Our target was the anti-sigma K factor RskA C-terminal domain-containing protein from Paenibacillus sp. DMB5.

Target sequence: MLIYTSQLRQDIDQLQRQVAVSSGPLQGIKVNESVVLSPAEVESAVKGLATIIADNSGTHLVVQAEGLPELTGTEVYQVWLIKGDVPQNAGTFVSQGGNGALYYTFEPQEYDTVAITLEPDDGGEAPRGQIVLAAPIKRG

Starting sequence of the 90-residue minibinder: SLTVRARAVRVGDLAFYLLEDDEGRPHAFALEGPFDDDDSEAEREARRRRLVEAARRVIPDADGYEATAMPMTDQDGNQYPFADFRRRRQ

Predicted starting complex, target first:
């Protein structure tokens, strides 16, 4: 009963946002691409998902991963958006209990590949370590 | 790679995303605005718990999902409350 009422409010709120933007083509939150990341090693238990979201504040990458190997020392995981042979640093994260996530906001641009590497530190502007997860990005 | 349908859902001040694969099996994550630099660890933990509970109220068949609150950072080093909901394996 309360869940039903909450879902109706969600639907109404969504429509109201659409109406508020409606003097031209309707604009809202739009998922451009969501891809399952493939482990670089066939036997790896590492899993991940990358989602690209467009909204009024920009284009956002949400990366989440599980089963990540434990880091030592100054190691980090680093996320890359790659076009051709040019990597864009999307940021670094550390894992907790094998889990980690990253949020990256960027100007609209088409990328070919998303990848996560294991890096010795957070100071690299290009990949130096092993690829842990990667996937091609489809054009929508 | 798997094609995923997704939609944004708003519950009060929370924004989160529901993802469905081509077979209609839901997967979800939820996030809200970043922590303040001066938030204590107790405040951050309480906010992560509230995020999980809020998302469970709107995810259909929430008992079928394992919820994991996990760290999320952005390119500027800000941390966000984030929760992932994955289908329980048999």

Every structure and binding outcome here was predicted by computation, and none was measured in an assay.

The first design combined R10Y and M70S, which were expected to weaken the complex. On the binder's fourth strand, M70 had lain against the target's N99, G100 and A101, whereas serine only grazed N99 and A101. The new Y10 merely brushed target A20, and the binder shifted. Serine was probably too small for that patch, although we could not separate the two mutations. The starting design remained the incumbent.

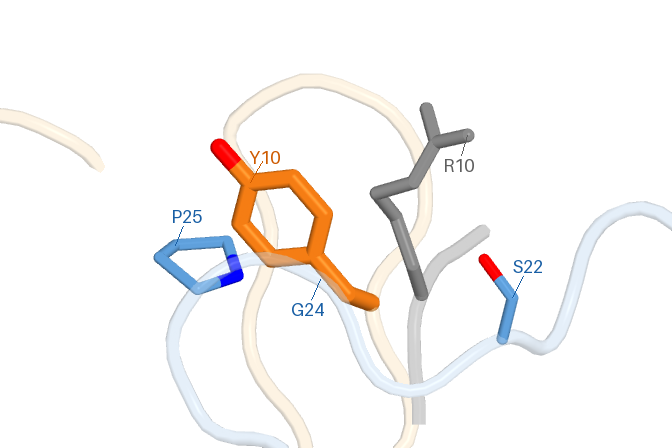
R10Y near target S22, G24 and P25, with the old binder laid onto the new pose, the old side chain gray, the new one orange and target residues blue. Only one of the repeated predictions is pictured each time, with dashes for its possible hydrogen bonds; the text counts only contacts that most of the models share.

Next came R10W with M72F, and modelled binding dropped sharply. Binder R10 had made no steady contact, but M72, also on the fourth strand, had rested on the target's A101, L102 and Y103. A rigid ring may not fit where flexible methionine did. The variant could not be placed confidently on the target, however, so that remained a guess.

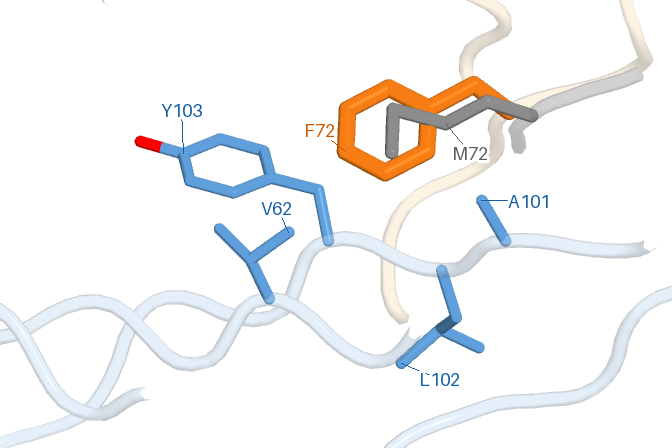
M72F beside target V62, A101, L102 and Y103.

With L2V, V4A and R57K, predicted binding showed essentially no change from the incumbent. Shortening the binder's residue 2 removed its contact with target V36, and A4 only skimmed S34, where valine had packed. Binder A8 also left target I29, while position 57, in the helix, had no steady contact either way. These side-chain contacts apparently counted for little. With nothing gained, the incumbent stayed.

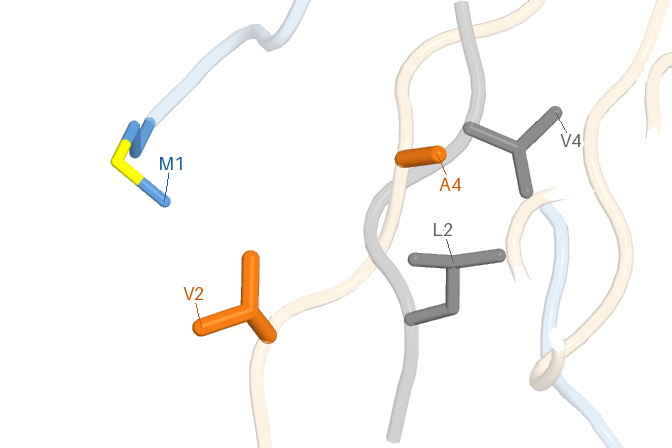
L2V and V4A near target M1, with the old binder laid onto the new pose.

Under D74P and R89L, computed affinity moved far downward. The variant had no reliable placement on the target. Binder R89 had been outside the interface, but D74 had lain against target Y103, right after T73, whose backbone paired with the target's strand. Proline lacks an amide hydrogen and restricts the backbone, so it may have distorted that pairing.

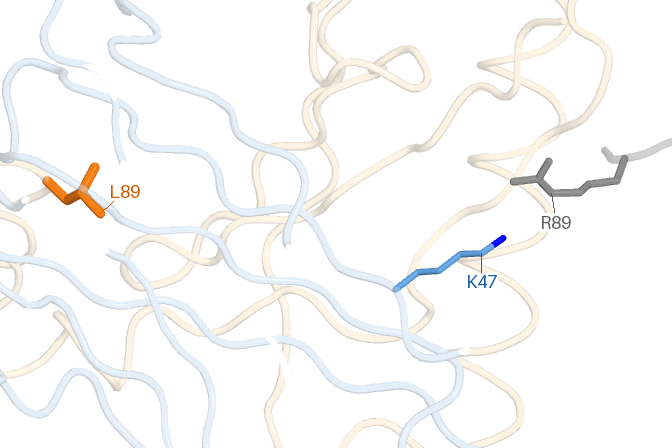
R89L near target K47, with the variant laid onto the earlier design's pose.

For D74N, Q75N and D84P, predicted affinity was lower than the incumbent's. Binder N74 still touched target Y103. N75, one carbon shorter than glutamine, kept Y104 but lost the hydrogen bond to the target's T105 backbone. On the fifth strand, P84 gave up aspartate's hydrogen bond to target Q64. The binder moved and its L31 gained Y103, but this seemingly did not repay the polar losses.

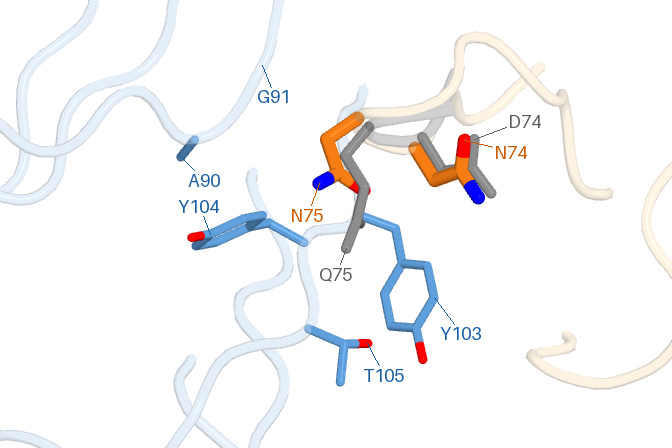
Q75N and D74N with target A90, G91 and Y103 to T105.

The combination of L2I, R48M and M70F was expected to strengthen the complex greatly. Binder F70 covered the same target residues as methionine, N99, G100 and A101. Glycine leaves the backbone exposed, and a flat ring can lie well on such a surface. I2 exchanged packing on target V36 for a backbone hydrogen bond with S34, while M48 made no steady contact.

As the binder resettled, its F29 reached target Y103 and its Q75 formed a backbone bond with that residue, though A8 lost target I29 and P71 lost its backbone bond to A101. The ring was a plausible source of the gain, but no mutation was tested alone. All three were carried forward in the new incumbent.

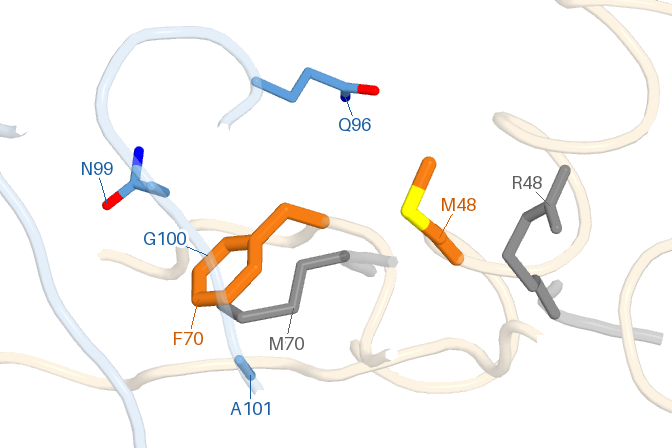
M70F and R48M, shown with target Q96, N99, G100 and A101.

When V4K, Y17H and E32M were tried, binding fell steeply in the model. Binder V4 had packed on the target's S34 and T51, and lysine made only a backbone bond to S34. H17 touched target I53 but lost tyrosine's hydrogen bond to D55, and M32 had no steady partner. The binder shifted, picking up target I12 and L15 while losing the contacts of its I2 with S34, H27 with Q64 and F29 with Y103. The new contacts appeared to be poor substitutes. The incumbent stood.

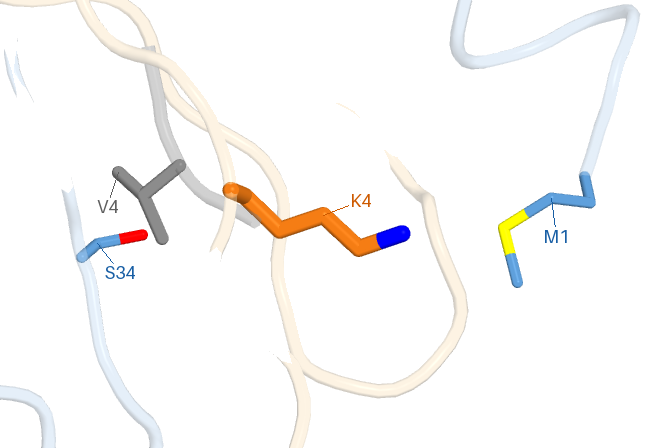
V4K near target M1 and S34, with the old binder laid onto the new pose.

A8P, A15S and E32V gave a predicted step back from the incumbent. None of these binder positions touched the target steadily, before or after, so direct contacts did not explain the result. Proline in the first strand may have disturbed the binder's own sheet. The binder did move, and its F29 came away from target Y103.

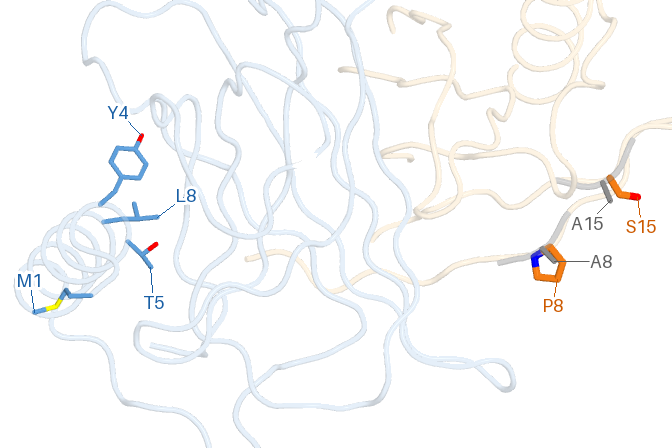
A8P and A15S with target M1, Y4, T5 and L8.

Under A8R, F70I and Q75L, modelled affinity fell a long way, and no dependable complex emerged. Binder A8 had had no steady partner, but isoleucine removed the ring over target N99 to A101. Leucine removed the amide of Q75, a residue that had touched target Y103, Y104 and T105 and hydrogen-bonded to the T105 backbone. Either loss could have mattered.

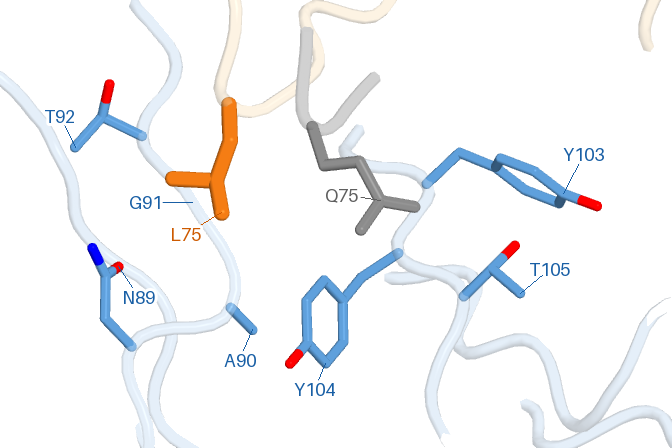
Q75L near target N89 to T92 and Y103 to T105, with the variant laid onto the earlier design's pose.

The A6Q, P71I and T73S variant had a much lower predicted affinity than the incumbent. Binder S73 kept threonine's packing on target F93 and its backbone bonds to A101 and Y103. I71, like proline, only brushed Q96. On the first strand, Q6 left target I53 to pack on V31 and bond to its backbone. The binder shifted, its H27 lost Q64 and its F29 lost Y103. Keeping the strand pairing was apparently not enough.

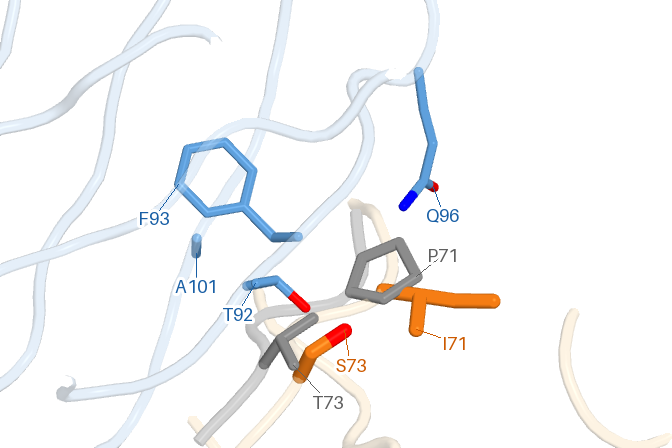
T73S and P71I with target T92, F93, Q96 and A101, the old binder laid onto the new pose.

T3N and H27F were expected to strengthen the complex. Binder position 3 had no steady contact as either residue. On the third strand, H27 had packed on target Q64 and hydrogen-bonded to it. Phenylalanine gave up the bond, kept the packing and added target L49. A nonpolar ring suits a leucine neighbour, making H27F the likelier cause, although it was not isolated. Both mutations passed into the new incumbent.

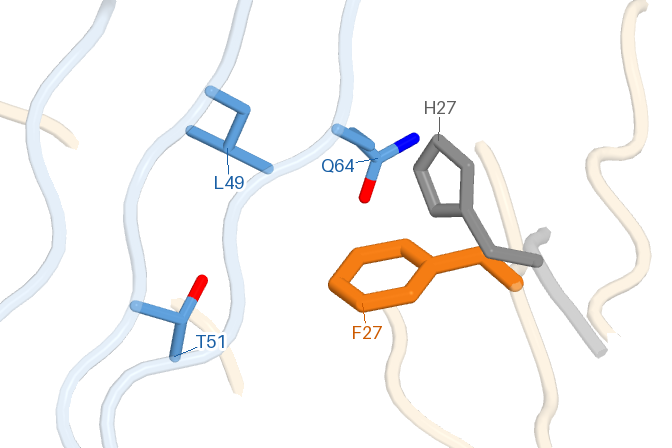
H27F beside target L49, T51 and Q64.

Then came I2Q, R10I and Q75L, and computed binding dropped heavily. Binder Q2 lost the backbone bond to target S34. L75 kept only Y104, losing the bonds to Y103 and T105. I10 found target I29 and other contacts formed nearby, but the binder's F27 left Q64, and its F29 and L31 left Y103. Every replacement of Q75 had now accompanied a predicted loss, suggesting that both its length and its amide mattered. The incumbent was kept.

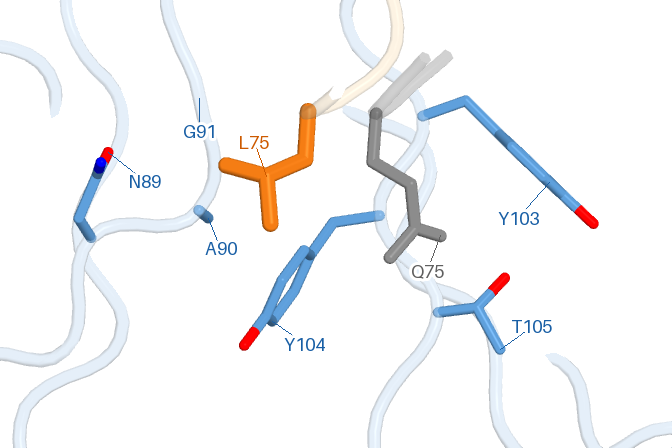
Q75L with target N89 to G91 and Y103 to T105.

I2S, F29W and D74E marked a large predicted regression. Binder W29, on the third strand, kept target V62 and Y103 and added I53, and E74 still packed on Y103. But S2 lost the backbone bond to target S34, the binder moved, and its P71 left Q96. Tryptophan may have been too bulky, or the damage may have come from the other mutations.

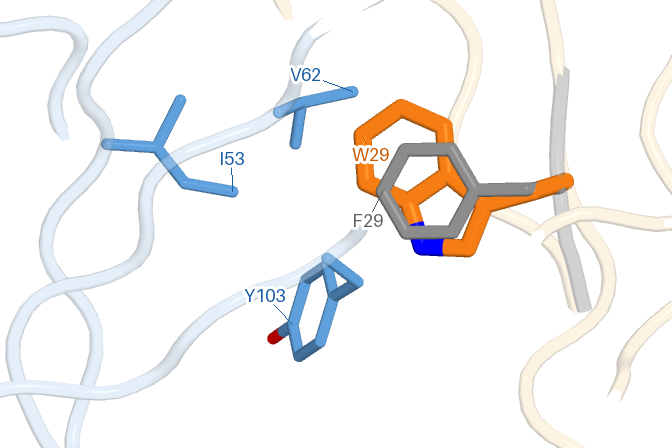
F29W beside target I53, V62 and Y103.

Under A8F, F29W and R86Y, affinity again moved far downward in the model. This time binder W29 touched target T51, I53 and V62 and hydrogen-bonded to Q64, but left Y103. F8 traded packing on target L26 for a bond from its backbone to S22, and Y86 lost arginine's salt bridge to target E66. The binder's F27 and F82 both left Q64, and its L31 left Y103. The larger ring may have displaced its neighbours, though the lost charge pair was another suspect.

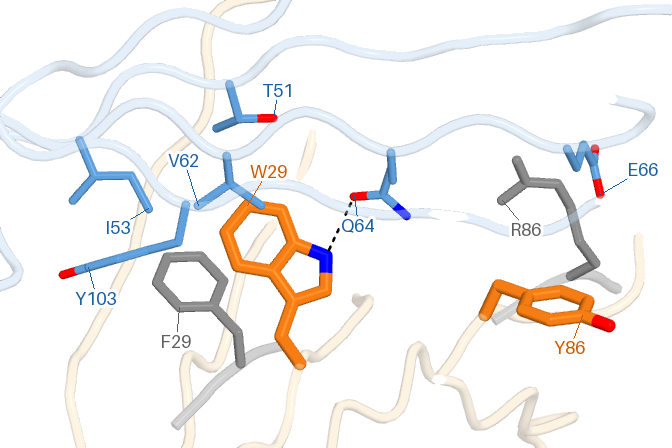
F29W and R86Y with target T51, I53, V62, Q64, E66 and Y103.

With F29L and A83G, predicted affinity was lower than the incumbent's. Binder L29 no longer reached target V62 or Y103, and the shifted binder also lost contacts with Q64 and Q96. Position 83 touched nothing steadily, though glycine could have loosened the fifth strand. Together with the tryptophan designs, this suggested that phenylalanine was about the size position 29 needed.

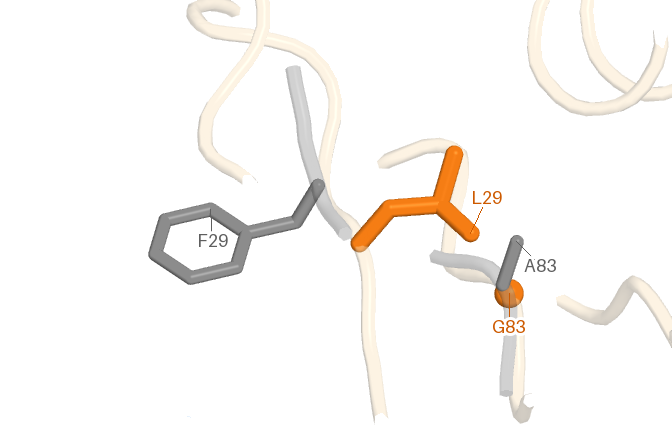
F29L and A83G, with the old binder laid onto the new pose and no target residue close enough to draw.

I2V and R57F were expected to leave the complex about as it was. Binder V2 kept the backbone bond to target S34, which glutamine and serine had lost. Valine and isoleucine both branch near the backbone and favor an extended chain, which may explain why. F57 lost arginine's contact with target V21 at no evident cost. The incumbent remained.

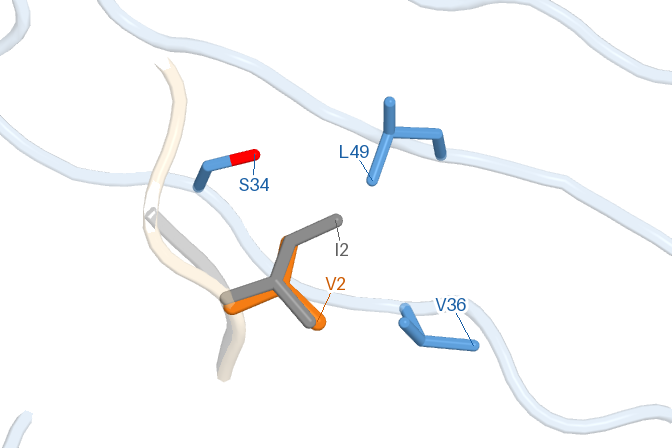
I2V near target S34, V36 and L49.

When D74E and F82L were tried, modelled binding dropped. Binder E74 still lay on target Y103. On the fifth strand, F82 had packed on target Q64 and A101, whereas leucine only grazed V62 and A101. The binder's F29 moved from Y103 toward T51 and I53, its F27 lost Q64 and its L31 lost Y103. The ring at 82 probably helped seat this cluster, although a cost from D74E could not be excluded.

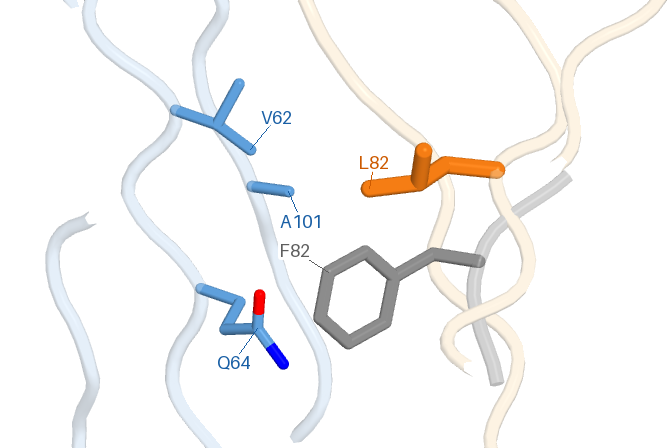
F82L beside target V62, Q64 and A101.

For A8V and F70Y, the prediction was little change from the incumbent. Binder Y70 covered target N99, G100 and A101 just as phenylalanine had, so the patch seemed to accept either ring. V8 lost alanine's contact with target L26, while the binder's S1 gained E33 and its V4 gained T51. Neither mutation was carried forward.

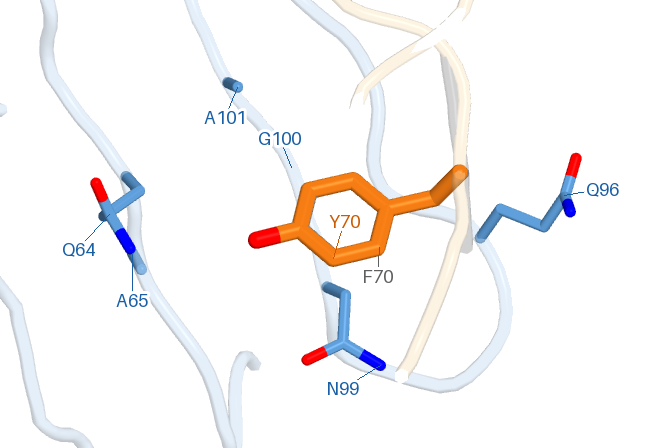
F70Y with target Q64, A65, Q96 and N99 to A101.

Under L19S and F70N, computed affinity moved steeply downward. Binder S19, on the second strand, lost leucine's packing on target I53, and N70 had no steady contact. The binder shifted, its F29 left Y103, its P71 left Q96 and its T73 lost the backbone bond to A101. Small gains at target I53 and A65 did not make up for this. Both mutations put a small polar group where a hydrophobic one had packed, and both may have contributed.

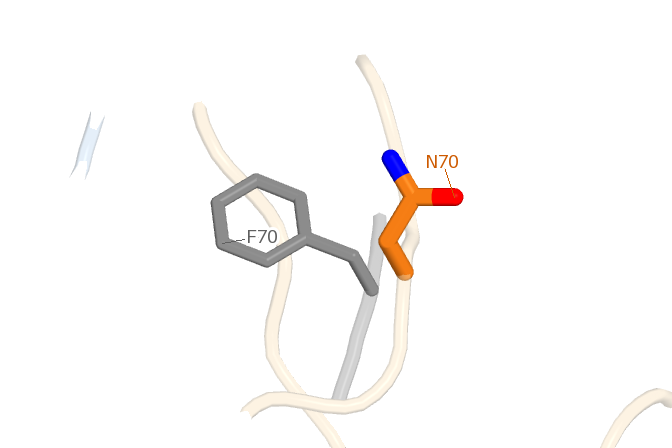
F70N, with the old binder laid onto the new pose and no target residue close enough to draw.

The best design overall was therefore the incumbent carrying L2I, T3N, H27F, R48M and M70F. It was predicted to bind far better than the starting design, with a confidently modelled interface.

Final sequence: SINVRARAVRVGDLAFYLLEDDEGRPFAFALEGPFDDDDSEAEREARMRRLVEAARRVIPDADGYEATAFPMTDQDGNQYPFADFRRRRQ

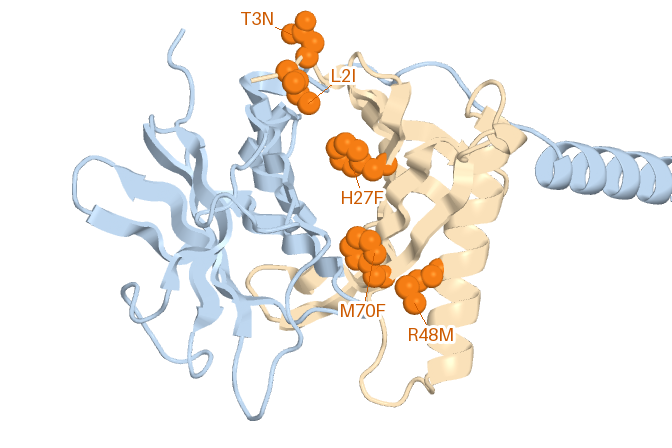
The whole final complex, with the target pale blue, the binder pale orange and the side chains that differ from the start as orange spheres.

So what did this target want? Most mutations came in groups, so these lessons were inferences. The predictions favored a binder whose fourth strand paired, through the backbone of T73, with target A101 and Y103. Around that pairing they favored phenylalanine or tyrosine at binder position 70 over target N99 to A101, methionine at 72, and glutamine at 75, long enough to bond to the T105 backbone.

Alongside, they favored phenylalanines at binder positions 27, 29 and 82, together covering target L49, V62, Q64, A101 and Y103, with L19 against target I53. At the edges, the best design kept D84 bonded to target Q64 and R86 paired with E66, and either isoleucine or valine at position 2 held the backbone bond to target S34.

The predictions disfavored small polar residues at binder positions 19 and 70, leucine or tryptophan at 29, leucine at 82, asparagine or leucine at 75, and new prolines in the strands. Above all, they disfavored drawing the binder's rings away from target Q64 and Y103, a loss that extra contacts elsewhere did not repay.